User: My target is a bacterial GIY-YIG domain-containing protein, and my binder is a 94-residue minibinder.

Target: MGKKIKRRDNYFVYIVKCPNNFFYTGYTSNLAKRIKRHNSGHGAKYLRGKLPVKLVFAKQYRNYKNALIEERRVKKLTRREKKRMILAYKKKKIN

Starting binder: SELKRNRAELKRLSGEFEDFVWDNPEAQALIRAFIKQVIKEQNLYLTEEEFNDQVSASPDGAIVLMEDIIEQLKDDPKGSKKLIKLLEDFLASA

What is the site like?

Reply: It is rich in lysine and arginine, spanning the target's N-terminal loop around Ile5, strands carrying Tyr11 and Tyr27, and helices carrying Arg34, Arg37 and Arg72. All structures and outcomes here are computed predictions, not assay results.

User: Does V64I+I69L improve or worsen binding?

Reply: It is predicted to worsen it greatly. The binder's Ile64 still rests on target Tyr11, Tyr27 and Thr28, and its Leu69 on target Ile5. However, binder Asp60 loses target Tyr27, so extra bulk at 64 may displace the helix they share.

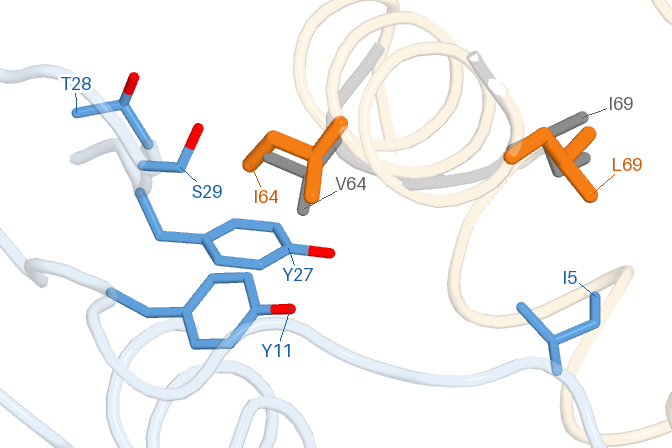
V64I+I69L near target Ile5, Tyr11 and Tyr27, with old side chains gray, new ones orange and target residues blue. Dashes in these pictures mark polar contacts in a single prediction; the discussion ignores those that don't recur across predictions.

User: Is A27K+Q37Y better, worse or the same as the current lead?

Reply: About the same, by prediction. Neither position holds a lasting contact with the target before or after, so the starting design stays.

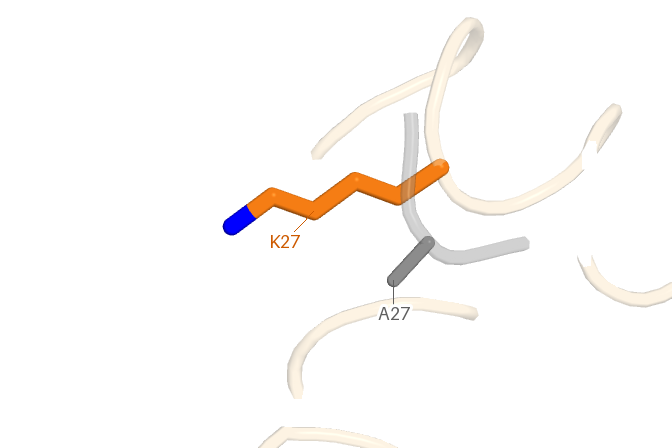
A27K, with the old binder overlaid on the new pose and no target residue near enough to draw.

User: Say whether G15D+Q54E raises binding.

Reply: It does in the model, and becomes the current lead. Binder residue 54 turns its hydrogen bond with target Arg7 into a salt bridge while staying against target Tyr64 and Leu68. Asp15 finds no stable partner, though both acids may suit this positive surface.

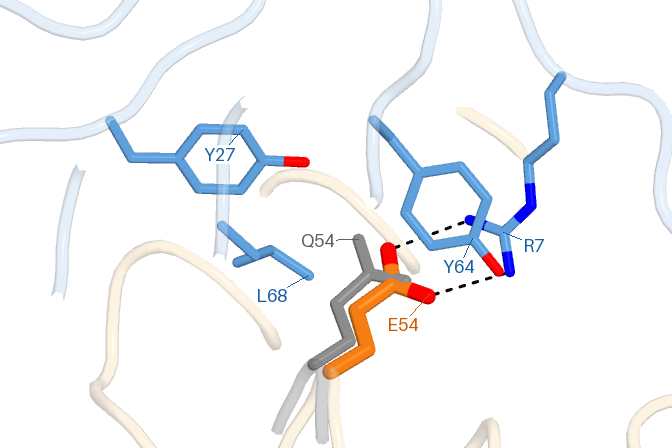
Q54E beside target Arg7, Tyr27, Tyr64 and Leu68.

User: Is binding lower or higher after E54A+G61D?

Reply: Lower, as predicted. Alanine gives up the bridge to target Arg7 and most of the packing. The binder's Asp61 gains a hydrogen bond to target Tyr27 and a bridge to Arg72, but binder Asp53 and Asp60 lose hydrogen bonds to those same residues.

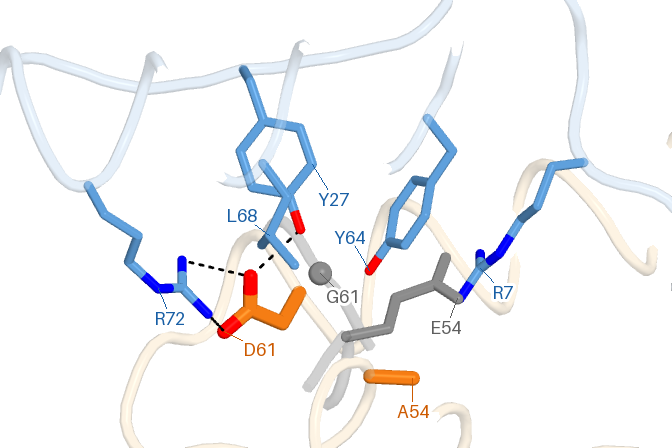
E54A+G61D among target Arg7, Tyr27, Tyr64 and Arg72.

User: I need a binder at least as good as the current lead. Does W22Y+D68T clear that bar?

Reply: No, its predicted binding falls short. Binder Asp68 bridges target Arg7 and Arg8 and hydrogen-bonds to Tyr11, whereas neutral threonine only grazes the target. That probably outweighs binder Tyr22's new contacts with target Tyr24 and Ala44.

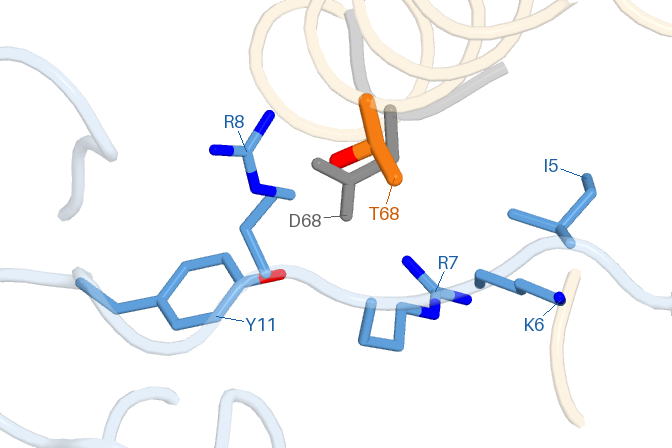
D68T near target Arg7, Arg8 and Tyr11.

User: Does L44W+V64Y help or hurt?

Reply: It hurts badly in the prediction, leaving no reliable binding arrangement. Large rings may not fit where binder Leu44 meets target Ile5 and binder Val64 meets target Tyr11, Tyr27 and Thr28.

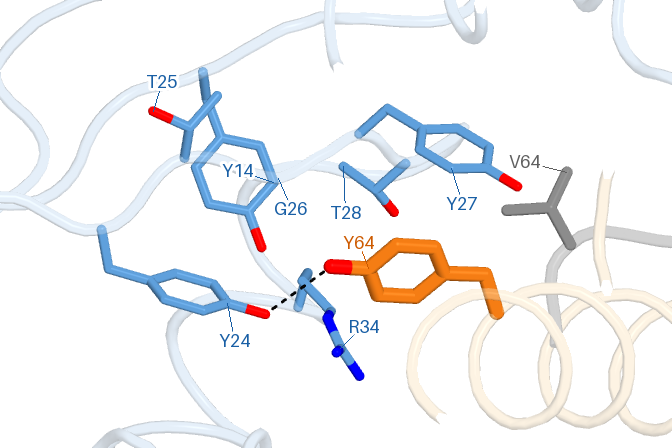
V64Y near target Tyr24, Tyr27 and Thr28.

User: How does L44M+V64M compare with the current lead?

Reply: Far worse, as modelled. Both methionines keep the old partners, and Met64 also reaches target Ser29. Binder Glu67 loses its hydrogen bond to that serine, which hints at crowding.

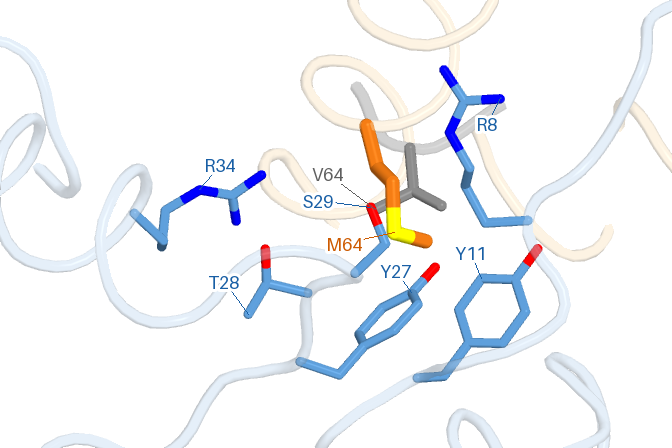
V64M beside target Tyr11, Tyr27, Thr28 and Ser29.

User: Does V64L+D75G raise binding?

Reply: It doesn't; predicted binding drops sharply. Leucine keeps valine's partners, but binder Glu67 loses its bridge to target Arg8, and Gly75 forfeits one to target Lys6. Either shape or lost charge could be responsible.

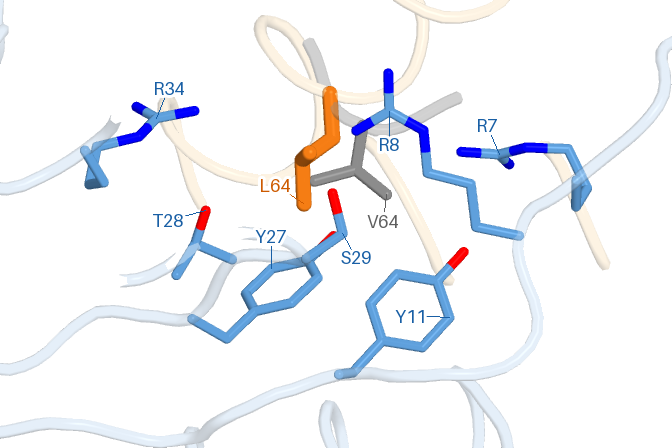
V64L near target Arg8, Tyr11, Tyr27 and Thr28.

User: Does L44N+A92S leave binding lower or higher?

Reply: Much lower, by prediction. The binder's Asn44 still touches target Ile5, but a polar amide is a poor match for that greasy side chain. Residue 92 also loses its backbone hydrogen bond to target Arg37.

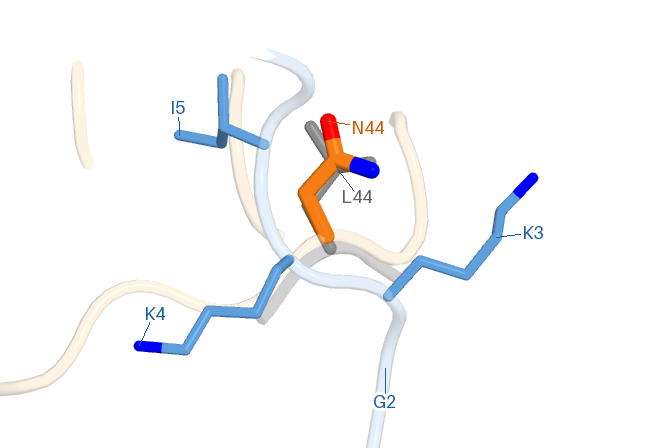
L44N beside target Lys3 and Ile5.

User: Does F20Y+D76N at least equal the current lead?

Reply: Yes, it roughly matches it in the model, without replacing it. The binder's ring stays on target Gly43, trading Arg48 for Ala44, and residue 76 loses only a faint contact with target Lys3.

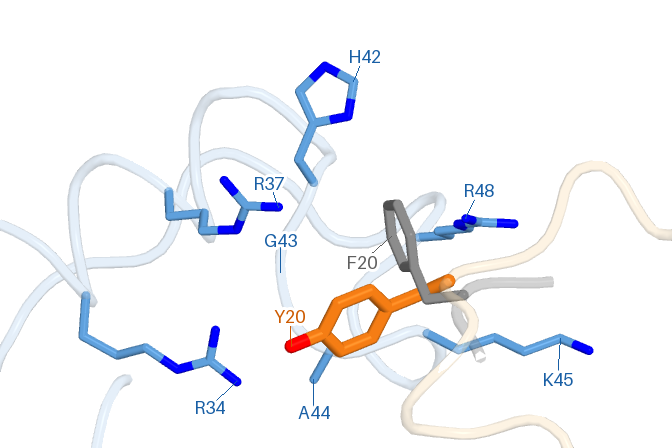
F20Y near target Gly43, Ala44 and Arg48.

User: Does L44Q+E50S improve or worsen binding?

Reply: It is expected to worsen it severely, with no dependable placement on the target. The mutations remove the leucine against target Ile5 and the glutamate bridging target Lys65, and either loss could matter.

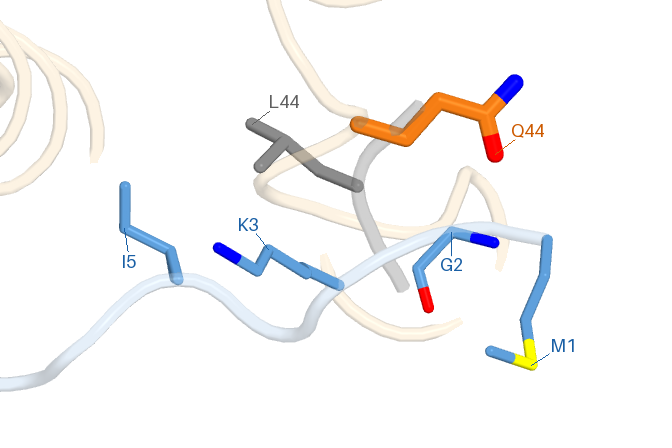
L44Q near target Lys3 and Ile5.

User: Is Y45N+E67N better, worse or the same?

Reply: Far worse in the prediction, and the docking becomes uncertain. In the current lead, binder Tyr45 covers target Gly2 and pairs its backbone with Lys3, while binder Glu67 bonds to target Arg8 and Ser29. Asparagine supplies neither the ring nor the charge.

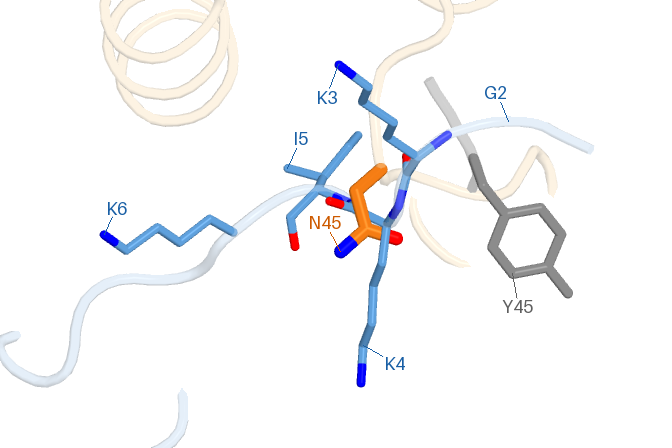
Y45N near target Gly2 and Lys3, with the variant overlaid on the earlier pose.

User: Say whether N43S+I69R raises binding.

Reply: It doesn't; modelled binding falls steeply and no convincing complex emerges. Serine could in principle keep binder Asn43's backbone bond to target Lys3. Arginine seems the likelier problem, replacing a hydrophobic partner of target Ile5 with positive charge beside a basic loop.

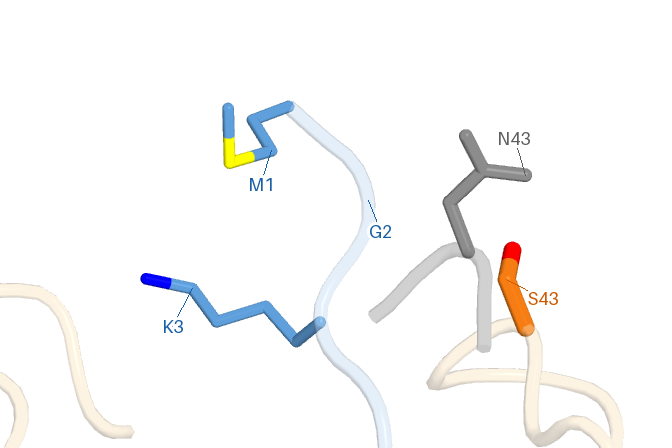
N43S near target Met1, Gly2 and Lys3.

User: Is binding lower or higher after L46M+E71G?

Reply: Neither; it is predicted to be essentially unchanged, so the current lead stays. Methionine preserves the hydrophobic contact with target Ile5, and binder Glu71 only skims target Arg8 to begin with.

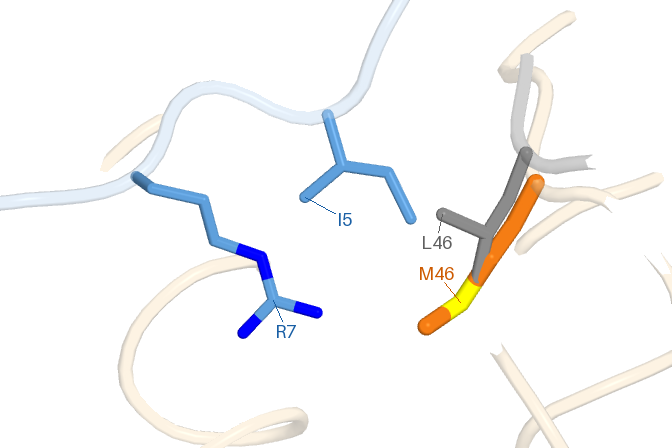
L46M beside target Ile5 and Arg7.

User: Does V64I+I69R hold up against the current lead?

Reply: No, it is predicted to fall far short, with no trustworthy bound position. It plausibly disturbs both the binder's fit at target Tyr11 and Tyr27 and its hydrophobic cover for target Ile5.

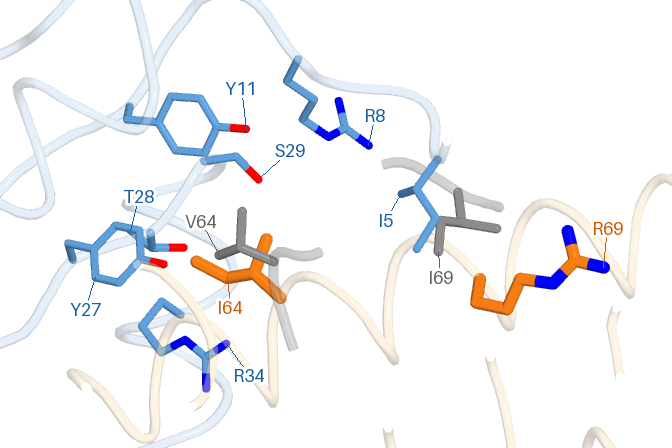
V64I+I69R near target Ile5, Tyr11 and Tyr27.

User: Does D23Q+Q72Y help or hurt?

Reply: It helps greatly in the prediction, and this variant becomes the current lead. Binder Tyr72 gives up glutamine's hydrogen bond to the backbone of target Lys6 but offers Ile5 and Lys6 a broad ring. Gln23 loosens its hold on target Lys45, while elsewhere on the first helix binder Asp15 gains bridges to target Lys33 and Arg37, and binder Glu18 to target Arg34. Either mutation could drive the gain.

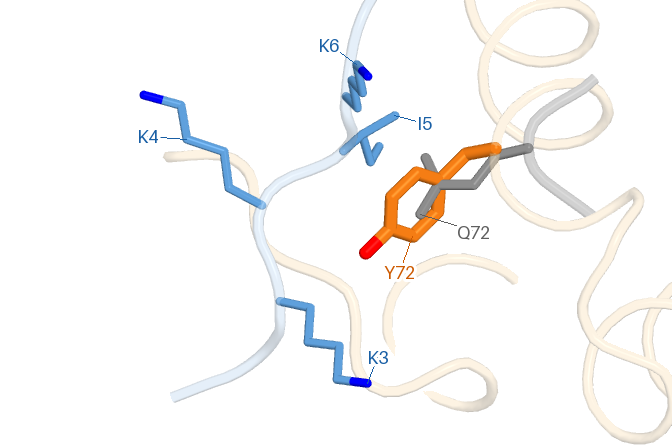
Q72Y beside target Lys4, Ile5 and Lys6.

User: How does W22D+Y72E compare?

Reply: Much worse, as computed, and the binder shifts. Its Trp22 lies against target Arg34, His38, Gly43 and Ala44, all of which aspartate abandons. Glu72 bridges target Lys3 but leaves Ile5, and binder Asp15 loses its bridges. Added acid apparently cannot replace this packing.

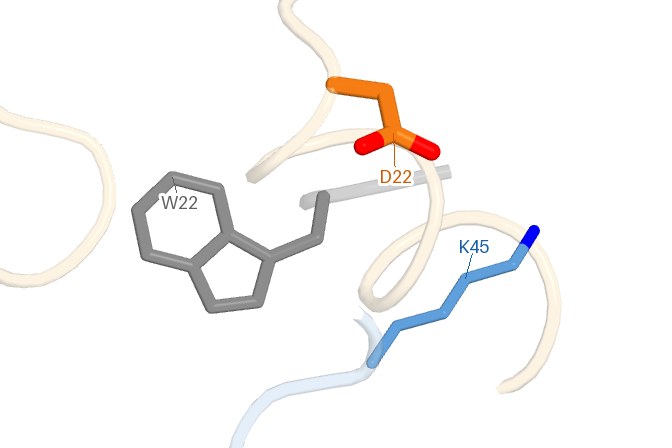
W22D near target Lys45, with the old binder overlaid on the new pose.

User: Does Y45W+I69M raise binding?

Reply: It doesn't; predicted binding falls heavily and the placement becomes unreliable. Binder Tyr45 rests on target Met1 and Gly2, and binder Ile69 on target Ile5. Both replacements keep similar chemistry, so shape may be the issue.

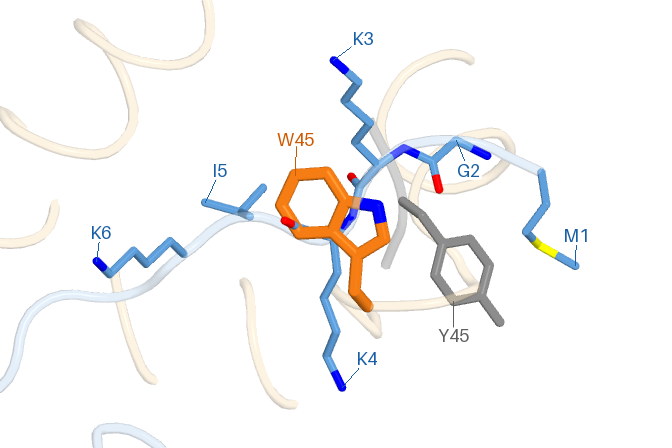
Y45W near target Met1, Gly2 and Lys3, with the variant overlaid on the earlier pose.

User: Is binding lower or higher after W22L+D53Y?

Reply: Neither; the prediction is about level, and the current lead stands. Binder Leu22 retains target Arg34 and Gly43 and adds a backbone bond to Lys45. Tyr53 trades a backbone bond to target Arg72 for packing against target Leu68 and Ile69. Gains and losses may cancel.

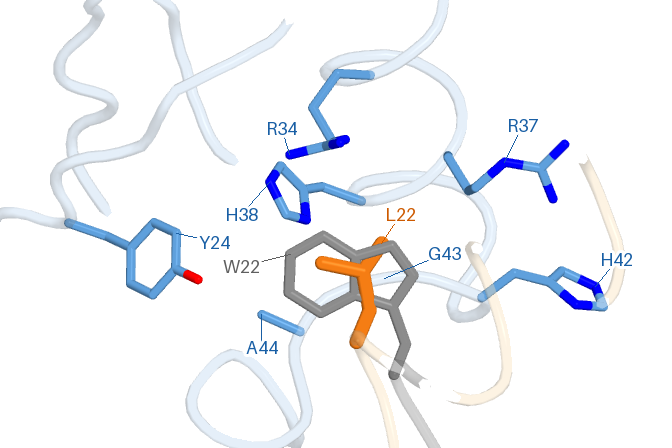
W22L near target Arg34, His38 and Gly43.

User: Which design is best overall?

Reply: The one carrying G15D+D23Q+Q54E+Q72Y, predicted to bind far better than the start, with a confidently modelled interface.

Final binder: SELKRNRAELKRLSDEFEDFVWQNPEAQALIRAFIKQVIKEQNLYLTEEEFNDEVSASPDGAIVLMEDIIEYLKDDPKGSKKLIKLLEDFLASA

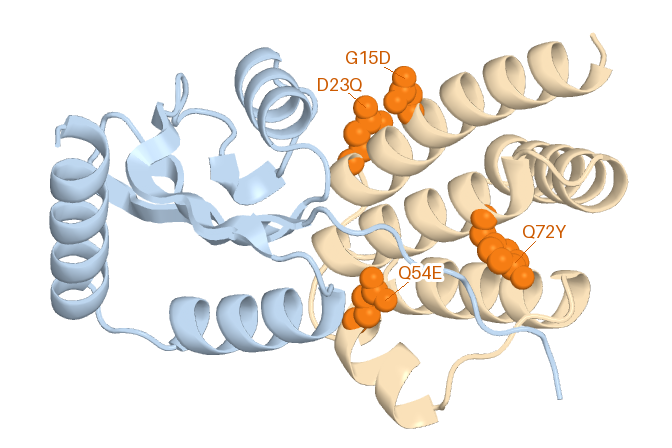
The final complex, with the target pale blue, the binder pale orange and changed side chains as orange spheres.

User: What does this target want from a binder?

Reply: The predictions favor well-fitted hydrophobic contacts surrounded by acids, though paired mutations leave individual contributions uncertain. Around target Ile5, they favor binder Leu44, Ile69, Tyr72 and leucine or methionine at 46, with Asn43 and Tyr45 pairing their backbones with target Lys3. Against target Tyr11, Tyr27 and Thr28, they favor the compact Val64.

The binder's Glu54, Glu67 and Asp68 suit target Arg7 and Arg8, while its Asp15, Glu18, Asp19 and Asp60 serve the basic helix from target Lys33 to Arg37. In the final design, binder position 22 suits a nonpolar side chain such as tryptophan or leucine.

The predictions argue against enlarging binder Val64, replacing Leu44, Tyr45 or Ile69 even conservatively, removing the acids at 54 or 68, or trading the rings at 22 and 72 for charge.